Mutations in a minibinder against a Corynebacterium DUF2267 domain-containing protein

The target was a DUF2267 domain-containing protein from Corynebacterium.

Target sequence: MSSLNDLLGTPREAVVADLTDLVNRTVDSQSGISGMALKGAVGAAKKMDADIVSKGLNRLLPELASSLDPQWQGFQASGESDFGAYLVAHKDEVVSAIMTVADNASEKINVPALVKAYKAIRGKAANFIEPALPELGAVIAKHMG

Starting binder sequence: SFEEYKKLFEEVAKQMIKFAREGLEEAIASGDPDKIKKGRKFYIGILEAVEKYRKELEKEEKQ

Structure prediction before any mutation:
């Protein structure tokens, strides 16, 4: 059975590019006051470093792959055909795994303003992650084939 | 109401600016030129974002 660690090989650059696009589209789709806050924080971070999203995802990808691999293994064993739907069906565990990866990464942030921004949005992260799960699964499955 | 929405926007904007200012102050206290440069850019980015969305809110009010 294949492992999500395979995403770190030949497809890594394309995976990071697809995930970067997904993150940007997810942020852009947010509405309301909390959506403006997220868009504003992300926009300000990009002003610091235009490539901050892709760089962050590239650094996170090994831990993300490792943390989501149990879901990939369960999916392969299930006989289901849509990994995105599988992630949605297991959303509590998936969101928790993603947040653990993000929390660990946040401890390594050396820019105080970014640390404060992360803490401010951390409590609402599930609201941002859950809508993205179908496409996250699609991106992963695309590159695992 | 729209007036309540505007109040909430300004409260959130105030908090965003506060966090960015505090982060810049911490960077300045560290004396690290790279942290200061990044903190300044982030702070300016937040101010620009708040102004952009305030203008968008003002356009919605006129409709």
């Amino acid at each position: 059975m294949s492992s999500l660690n395979d995403l770190l090989g030949t497809p890594r650059e394309a995976v990071v590019a697809d995930l970067t696009d997904l993150v940007n589209r997810t942020v852009d789709s947010q509405s309301g006051i909390s959506g403006m806050a997220l868009k504003g924080a992300v926009g300000a971070a990009k002003k610091m470093d235009a490539d901050i999203v892709s760089k962050g995802l590239n650094r996170l990808l090994p831990e993300l792959a490792s943390s989501l691999d149990p879901q990939w293994q369960g999916f392969q064993a299930s006989g289901e055909s849509d990994f995105g739907a599988y992630l949605v069906a297991h959303k509590d565990e998936v969101v928790s795994a993603i947040m653990t990866v993000a929390d660990n990464a946040s401890e390594k942030i050396n820019v105080p303003a970014l640390v404060k921004a992360y803490k401010a949005i951390r409590g609402k992260a599930a609201n941002f992650i859950e809508p993205a799960l179908p496409e996250l699964g699609a991106v992963i499955a695309k590159h695992m084939g | 109401s729209f007036e309540e929405y505007k109040k909430l926007f300004e409260e959130v904007a105030k908090q965003m600016i506060k966090f960015a200012r505090e982060g810049l102050e911490e960077a300045i206290a560290s004396g690290d030129p790279d942290k200061i440069k990044k903190g300044r850019k982030f702070y300016i980015g937040i101010l620009e974002a708040v102004e952009k969305y305030r203008k968008e809110l003002e356009k919605e009010e006129k409709q």

All structures and binding effects described here came from computation, and none was measured.

Design 1. M16L was made in the first helix of the starting binder, where Met16 lay against Ala37 and Gly40 of the target. The predicted effect on binding was strongly unfavorable. Leu16 kept Ala37 but lost Gly40, while the binder's Phe42 picked up the target's Ala117. Alanine and glycine leave a shallow surface, which flexible methionine may have followed better than the shorter, branched leucine. The starting design remained the running best.

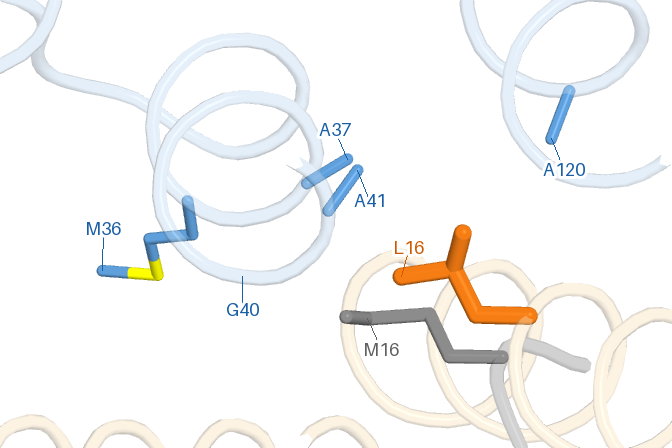
M16L beside target Met36, Ala37, Gly40, Ala41 and Ala120, with the old side chain in gray, the new one in orange and target residues in blue. These views use one predicted model apiece and draw its polar contacts as dashes; the text goes by what most predictions agree on, which may be fewer bonds.

Design 2. Y53V replaced a tyrosine in the binder's second helix that rested on the target's Met36 and Lys39. With valine in place, the binder was expected to bind far worse, and no reliable bound arrangement emerged. Valine is short and branches next to the backbone, so it may have been poorly shaped to reach Met36, although there were no trustworthy contacts to confirm this. The mutation was discarded.

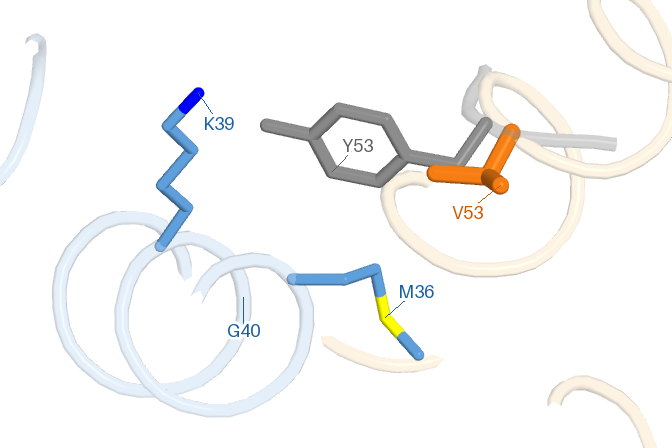
Y53V with target Met36, Lys39 and Gly40.

Design 3. V12I added a carbon to a first-helix side chain that packed against the target's Ile33. Recognition of the target was predicted to deteriorate. Ile12 met the same Ile33 and found no further partner. Valine probably already filled the available space, so that extra hydrophobic bulk brought no benefit. Val12 was retained.

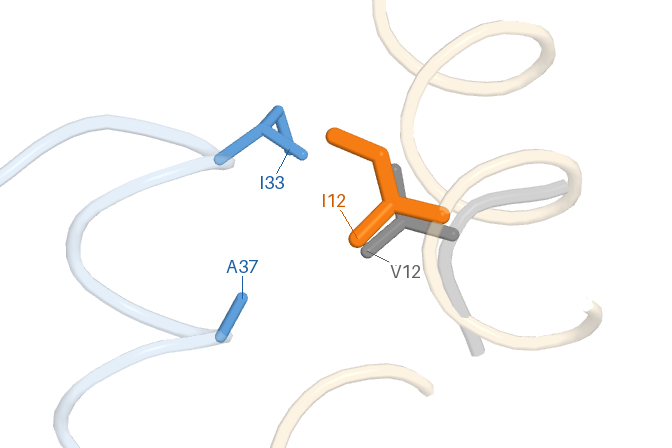
V12I with target Ile33 and Ala37.

Design 4. E48Q removed the charge from Glu48, which formed a salt bridge from the binder's second helix to the target's Lys47. So mutated, the binder was computed to bind about as strongly as the running best. Gln48 made a hydrogen bond to the same lysine. An amide has nearly the shape of a carboxylate and can still accept a hydrogen bond, which apparently sufficed here. The mutation was not adopted.

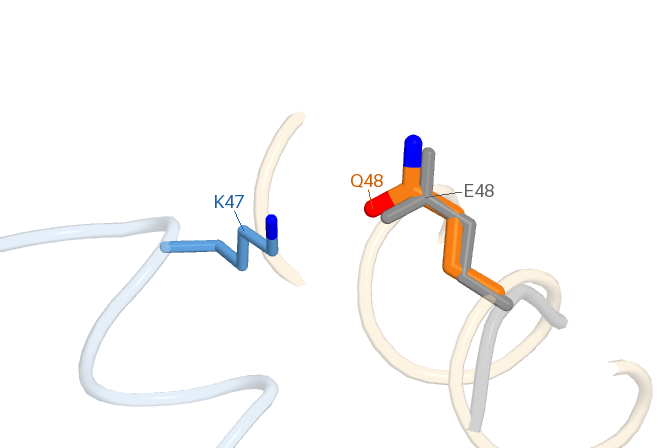
E48Q with target Lys47.

Design 5. E26K reversed a charge late in the binder's first helix, where Glu26 leaned on the target's Pro112. With lysine installed, the design was predicted to be a far inferior binder, and its position on the target could not be modelled with confidence. The target's Lys116 lay close by, making repulsion between positive charges a plausible cause. Glu26 stayed.

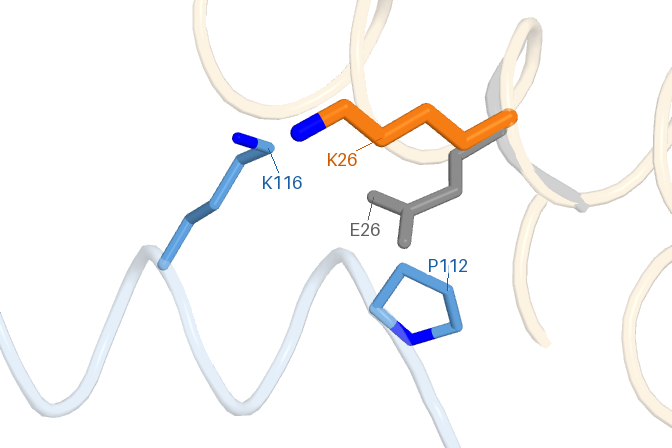
E26K, laid onto the earlier design's pose, with target Pro112 and Lys116.

Design 6. L8F put an aromatic ring in place of Leu8, one of the first-helix residues gathered around the target's Ile33. Following this mutation, the complex was computed to be less stable. Phe8 still touched Ile33, so the contacts alone did not explain the decline. A large, rigid ring may have been awkward among the binder side chains already sharing that isoleucine. The running best was unchanged.

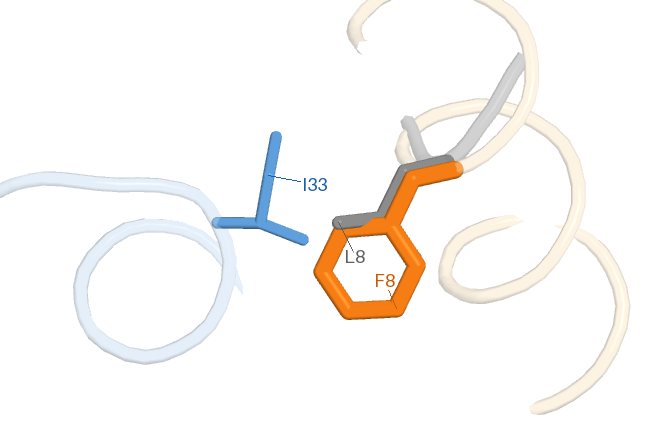
L8F with target Ile33.

Design 7. G23I introduced a side chain where Gly23, in the binder's first helix, only grazed the target's Pro112, Ala113 and Lys116. Its predicted effect on binding was strongly unfavorable, and no dependable complex was obtained. Sparse contacts need not mean spare room. Glycine probably allowed the binder's helix to lie close to the target's, and a branched side chain would have pushed them apart. Gly23 was kept.

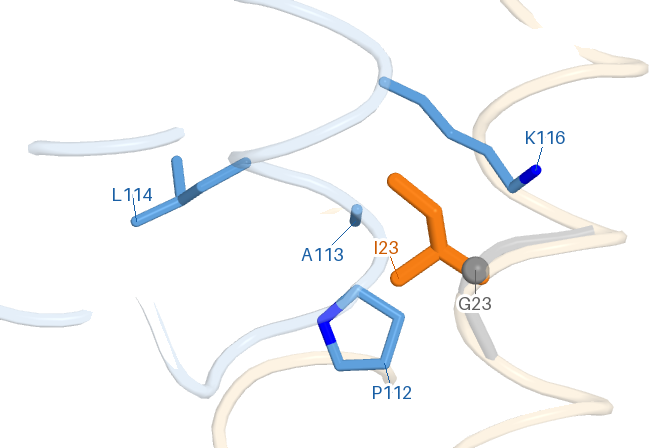
G23I, laid onto the earlier design's pose, with target Pro112, Ala113, Leu114 and Lys116.

Design 8. V12L returned to the binder's Val12 and its contact with the target's Ile33. With leucine in place, the binder was expected to bind less well. Leu12 reached Ala37 as well as Ile33, but the binder's Leu8 lost its own contact with Ile33. Both larger replacements had now fared worse than valine, suggesting a snug site where added volume disturbed the neighboring packing. The mutation was dropped.

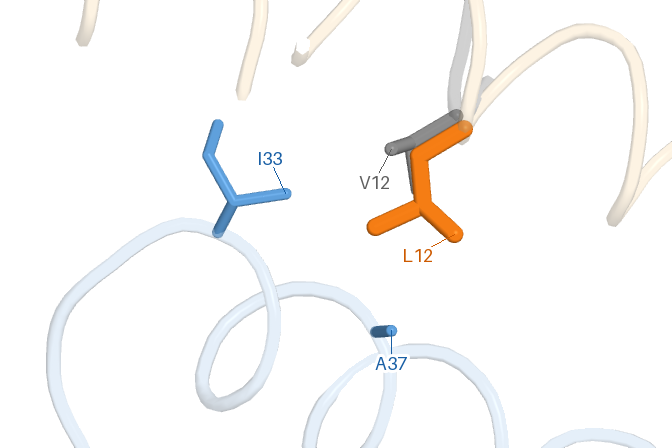
V12L with target Ile33 and Ala37.

Design 9. Y53D exchanged the binder's tyrosine over target Met36 and Lys39 for a small acidic residue. Recognition was predicted to continue essentially unaltered. Asp53 kept the contact with Met36 but not that with Lys39. The aromatic ring therefore seemed dispensable, and length alone could not account for the result with valine. A distant attraction to Lys39 may have compensated, though no salt bridge appeared. Tyr53 remained in the running best.

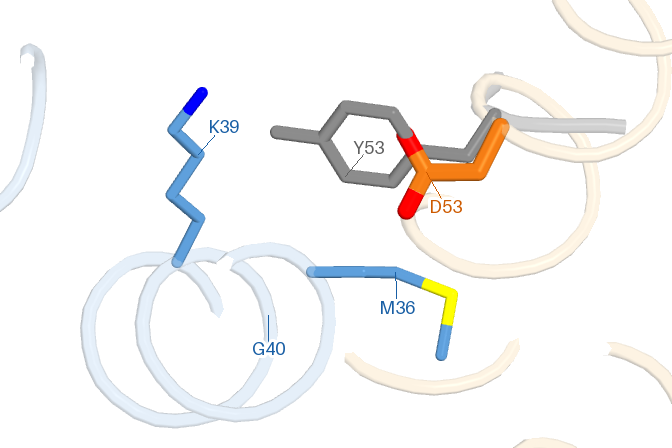
Y53D with target Met36, Lys39 and Gly40.

Design 10. E26L made the binder's contact with target Pro112 a purely hydrophobic one. The mutated binder was computed to bind about as strongly as before. Leu26 packed on the proline ring, as the glutamate had. Taken with E26K, this suggested that position 26 did not require a negative charge but tolerated a positive one poorly. The mutation was not carried forward.

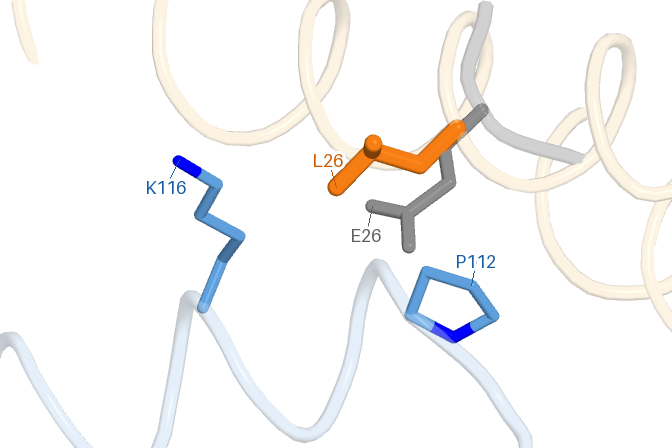
E26L with target Pro112 and Lys116.

Design 11. E22R reversed the charge of Glu22, which lay in the binder's first helix alongside the target's Lys116. With arginine installed, the design was predicted to be a much poorer binder, with no convincing placement on the target. Like E26K one helical turn away, the mutation brought a positive charge toward Lys116, and repulsion was again the likely explanation. Glu22 was retained.

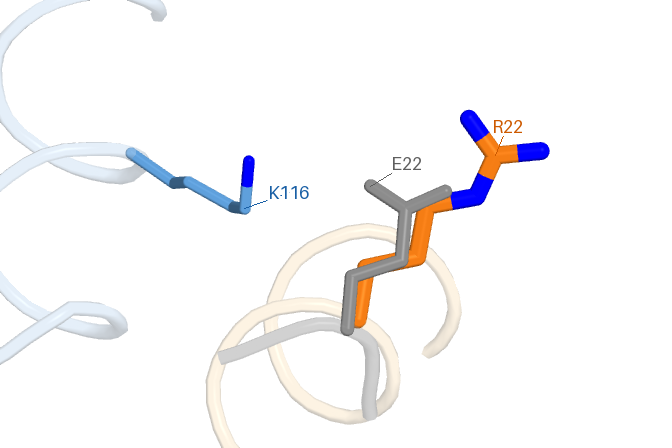
E22R with target Lys116.

Design 12. A27Y enlarged a residue near the end of the binder's first helix, where Ala27 just brushed the target's Pro112. After this mutation the complex was predicted to be far less stable, and its arrangement was uncertain. The target's loop at Asn110 and Val111 ran nearby and probably left too little room for a tyrosine ring, much as Gly23 seemed to have no room to grow. Ala27 stayed.

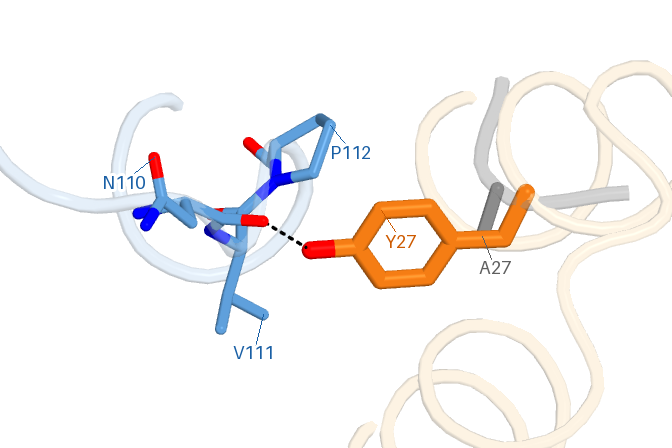
A27Y with target Asn110, Val111 and Pro112.

Design 13. Y53M offered a flexible, nonpolar side chain in place of the binder's tyrosine on target Met36 and Lys39. The computed effect on binding was unfavorable. Met53 touched Met36 but not Lys39, and the binder's Phe9 lost its contact with Met36, so the methionine may have disturbed the packing there. Tyrosine and aspartate had both done better than the nonpolar replacements, but the contacts did not fully explain that order. The starting design was still the running best.

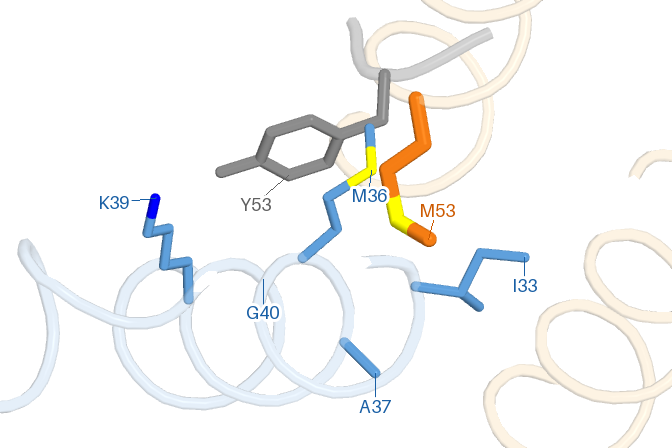
Y53M with target Ile33, Met36, Ala37, Lys39 and Gly40.

Design 14. Y5E replaced Tyr5, which packed on the target's Ile33 from near the binder's amino terminus. With glutamate in place, the binder was predicted to bind better. Glu5 made only glancing contact with Ile33, and other binder residues changed partners: Met16 traded the target's Gly40 for Met36, and Tyr53 traded Lys39 for Ile33. Removing the ring may have let the binder settle differently around Ile33 and Met36, and glutamate is also well suited to the beginning of a helix. The Y5E design became the running best.

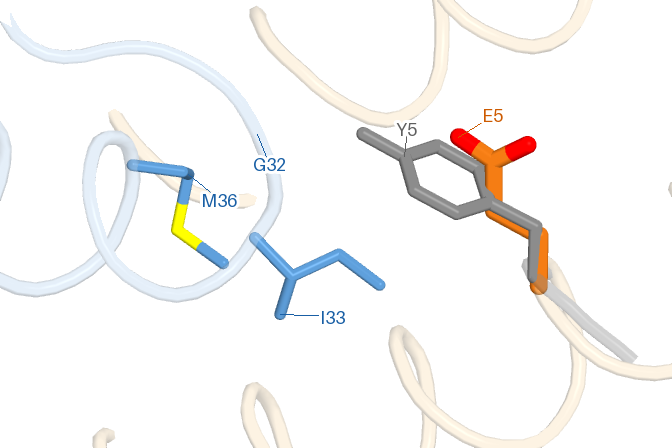
Y5E with target Gly32, Ile33 and Met36.

Design 15. F42L, made on top of Y5E, reduced the binder's Phe42. This second-helix ring sat among Ala44, Ala45 and Met48 of one target helix and Ala113 and Leu114 of another. Recognition was predicted to deteriorate sharply, and no well-defined complex resulted. Leucine is also hydrophobic, but it probably lacked the reach and flat face needed to fill the hollow between those helices. Phe42 was kept.

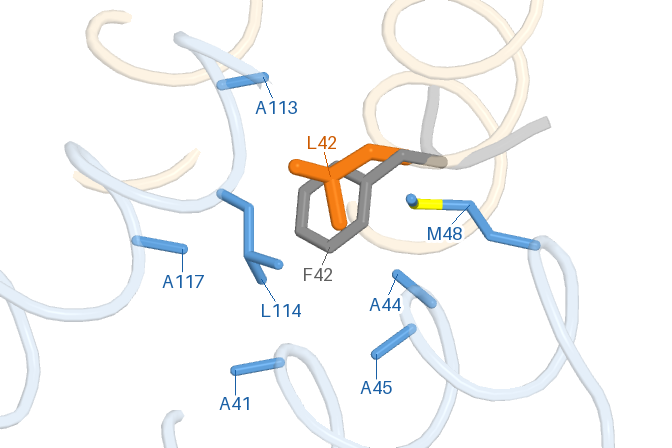
F42L with target Ala41, Ala44, Ala45, Met48, Ala113, Leu114 and Ala117.

Design 16. L8E placed an acidic residue where the binder's Leu8 touched the target's Ile33. Mutated in this way, the binder was expected to bind more strongly than the running best. Glu8 still packed on Ile33, and no new partner accounted for the gain. Since phenylalanine had done worse than leucine, this was perhaps a partly exposed site, where glutamate could lay its methylene groups on Ile33 and leave its charge in water. The design carrying Y5E and L8E became the running best.

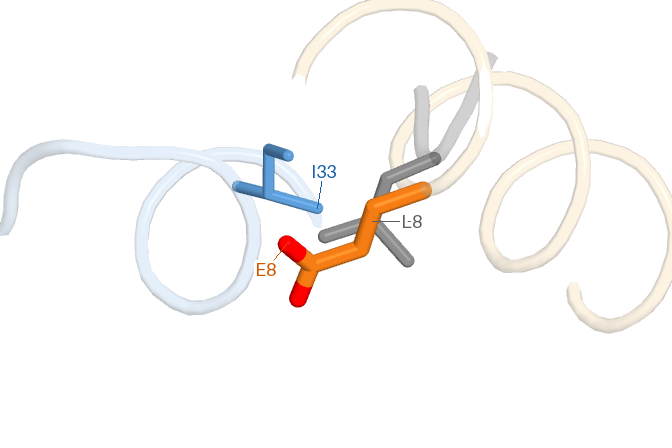
L8E with target Ile33.

Design 17. F42W enlarged the binder's Phe42, which in the running best contacted the target's Ala41, Ala44, Ala45, Met48, Ala113, Leu114 and Ala117. With tryptophan installed, the design was predicted to be a far inferior binder, and it could not be positioned reliably. The double ring was probably too large for the hollow. Heavy predicted losses with both a smaller and a larger residue pointed to a site closely matched to phenylalanine, which was retained.

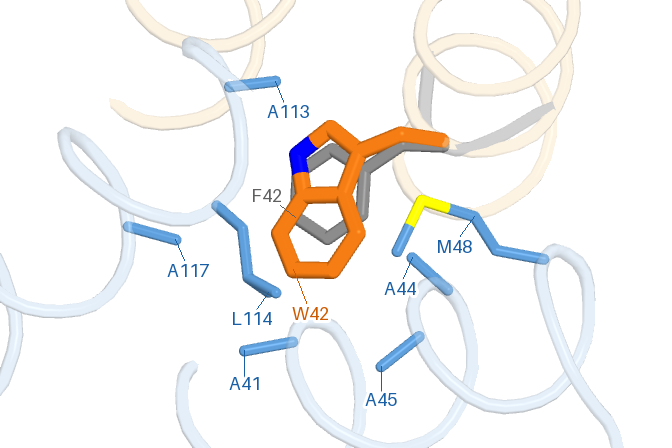
F42W with target Ala41, Ala44, Ala45, Met48, Ala113, Leu114 and Ala117.

Design 18. F19I replaced a first-helix ring that rested on the target's Lys116 and Ala120. Following this mutation, the complex was computed to be more stable. Ile19 kept Lys116 but no longer reached Ala120, and the binder's Glu22 lost a salt bridge that it had formed with Lys116 in the running best. The contacts thus did not explain the improvement, although the smaller side chain may have let the helices seat more comfortably. F19I joined Y5E and L8E in the running best.

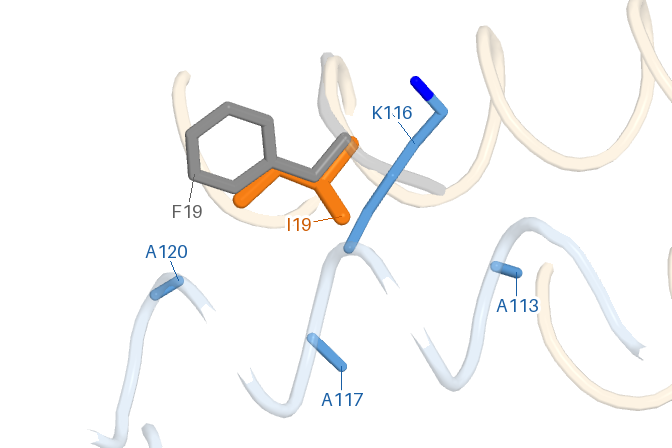
F19I with target Ala113, Lys116, Ala117 and Ala120.

Design 19. A49M lengthened Ala49, a second-helix residue that by then lay only lightly against the target's Met36 and Gly40. The predicted effect on binding was unfavorable. Met49 packed on both residues, while the binder's Glu5 gained a firmer contact with Ile33 and Val12 reached Met36. These added contacts did not account for the result; the longer side chain may have strained the fit over the shallow surface at Gly40. The mutation was discarded.

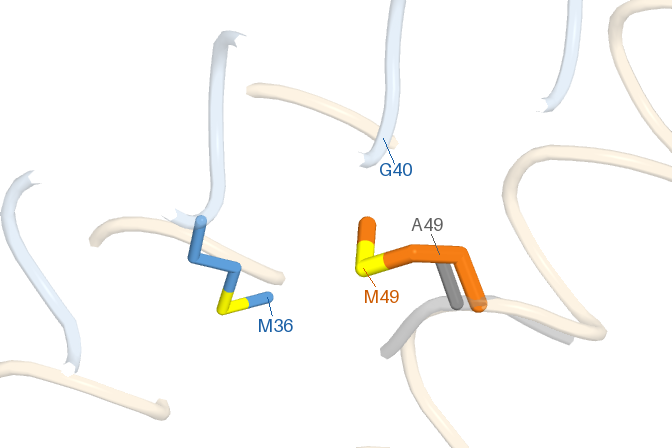
A49M with target Met36 and Gly40.

The best design overall was Design 18, carrying Y5E, L8E and F19I. It was predicted to bind far better than the starting design, and its interface was modelled with confidence.

Final binder sequence: SFEEEKKEFEEVAKQMIKIAREGLEEAIASGDPDKIKKGRKFYIGILEAVEKYRKELEKEEKQ

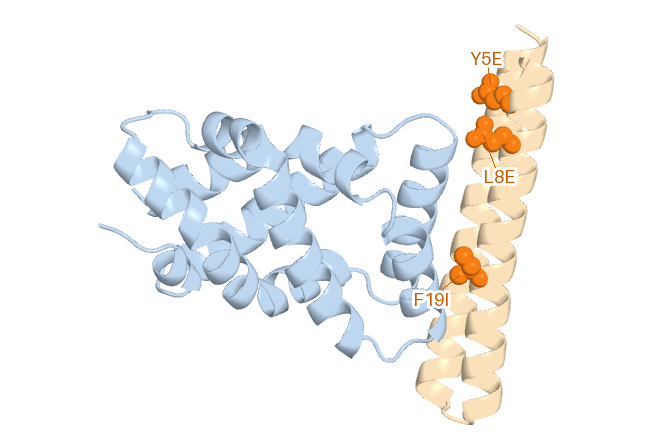
The final complex, with the target in pale blue, the binder in pale orange and the side chains that differ from the start as orange spheres.

Against this target, the predictions favored a closely fitted hydrophobic center. The binder's Phe42 occupied the hollow lined by target Ala41, Ala44, Ala45, Met48, Ala113 and Leu114, and neither leucine nor tryptophan could stand in for it. The binder's Lys38, Lys41 and Ile46 packed around that site but were not varied. On the target's Ile33, Met36 and Ala37, the favored arrangement used the binder's Phe9, a compact Val12 and a flexible Met16, with tyrosine or aspartate at position 53.

Around this center, the predictions favored glutamate over the original hydrophobic residues at binder positions 5 and 8, and isoleucine over phenylalanine at 19. The binder's Glu22 and Glu26 flanked the target's Lys116, with Glu26 forming the salt bridge in the final complex, although leucine had been tolerated at 26. Position 48 needed only a polar partner for the target's Lys47, either glutamate or glutamine. The changes to avoid, on these predictions, were positive charge at binder positions 22 and 26, an aromatic ring at 8, valine or methionine at 53, and added bulk at Val12, Gly23, Ala27 or Ala49, even where it brought new contacts.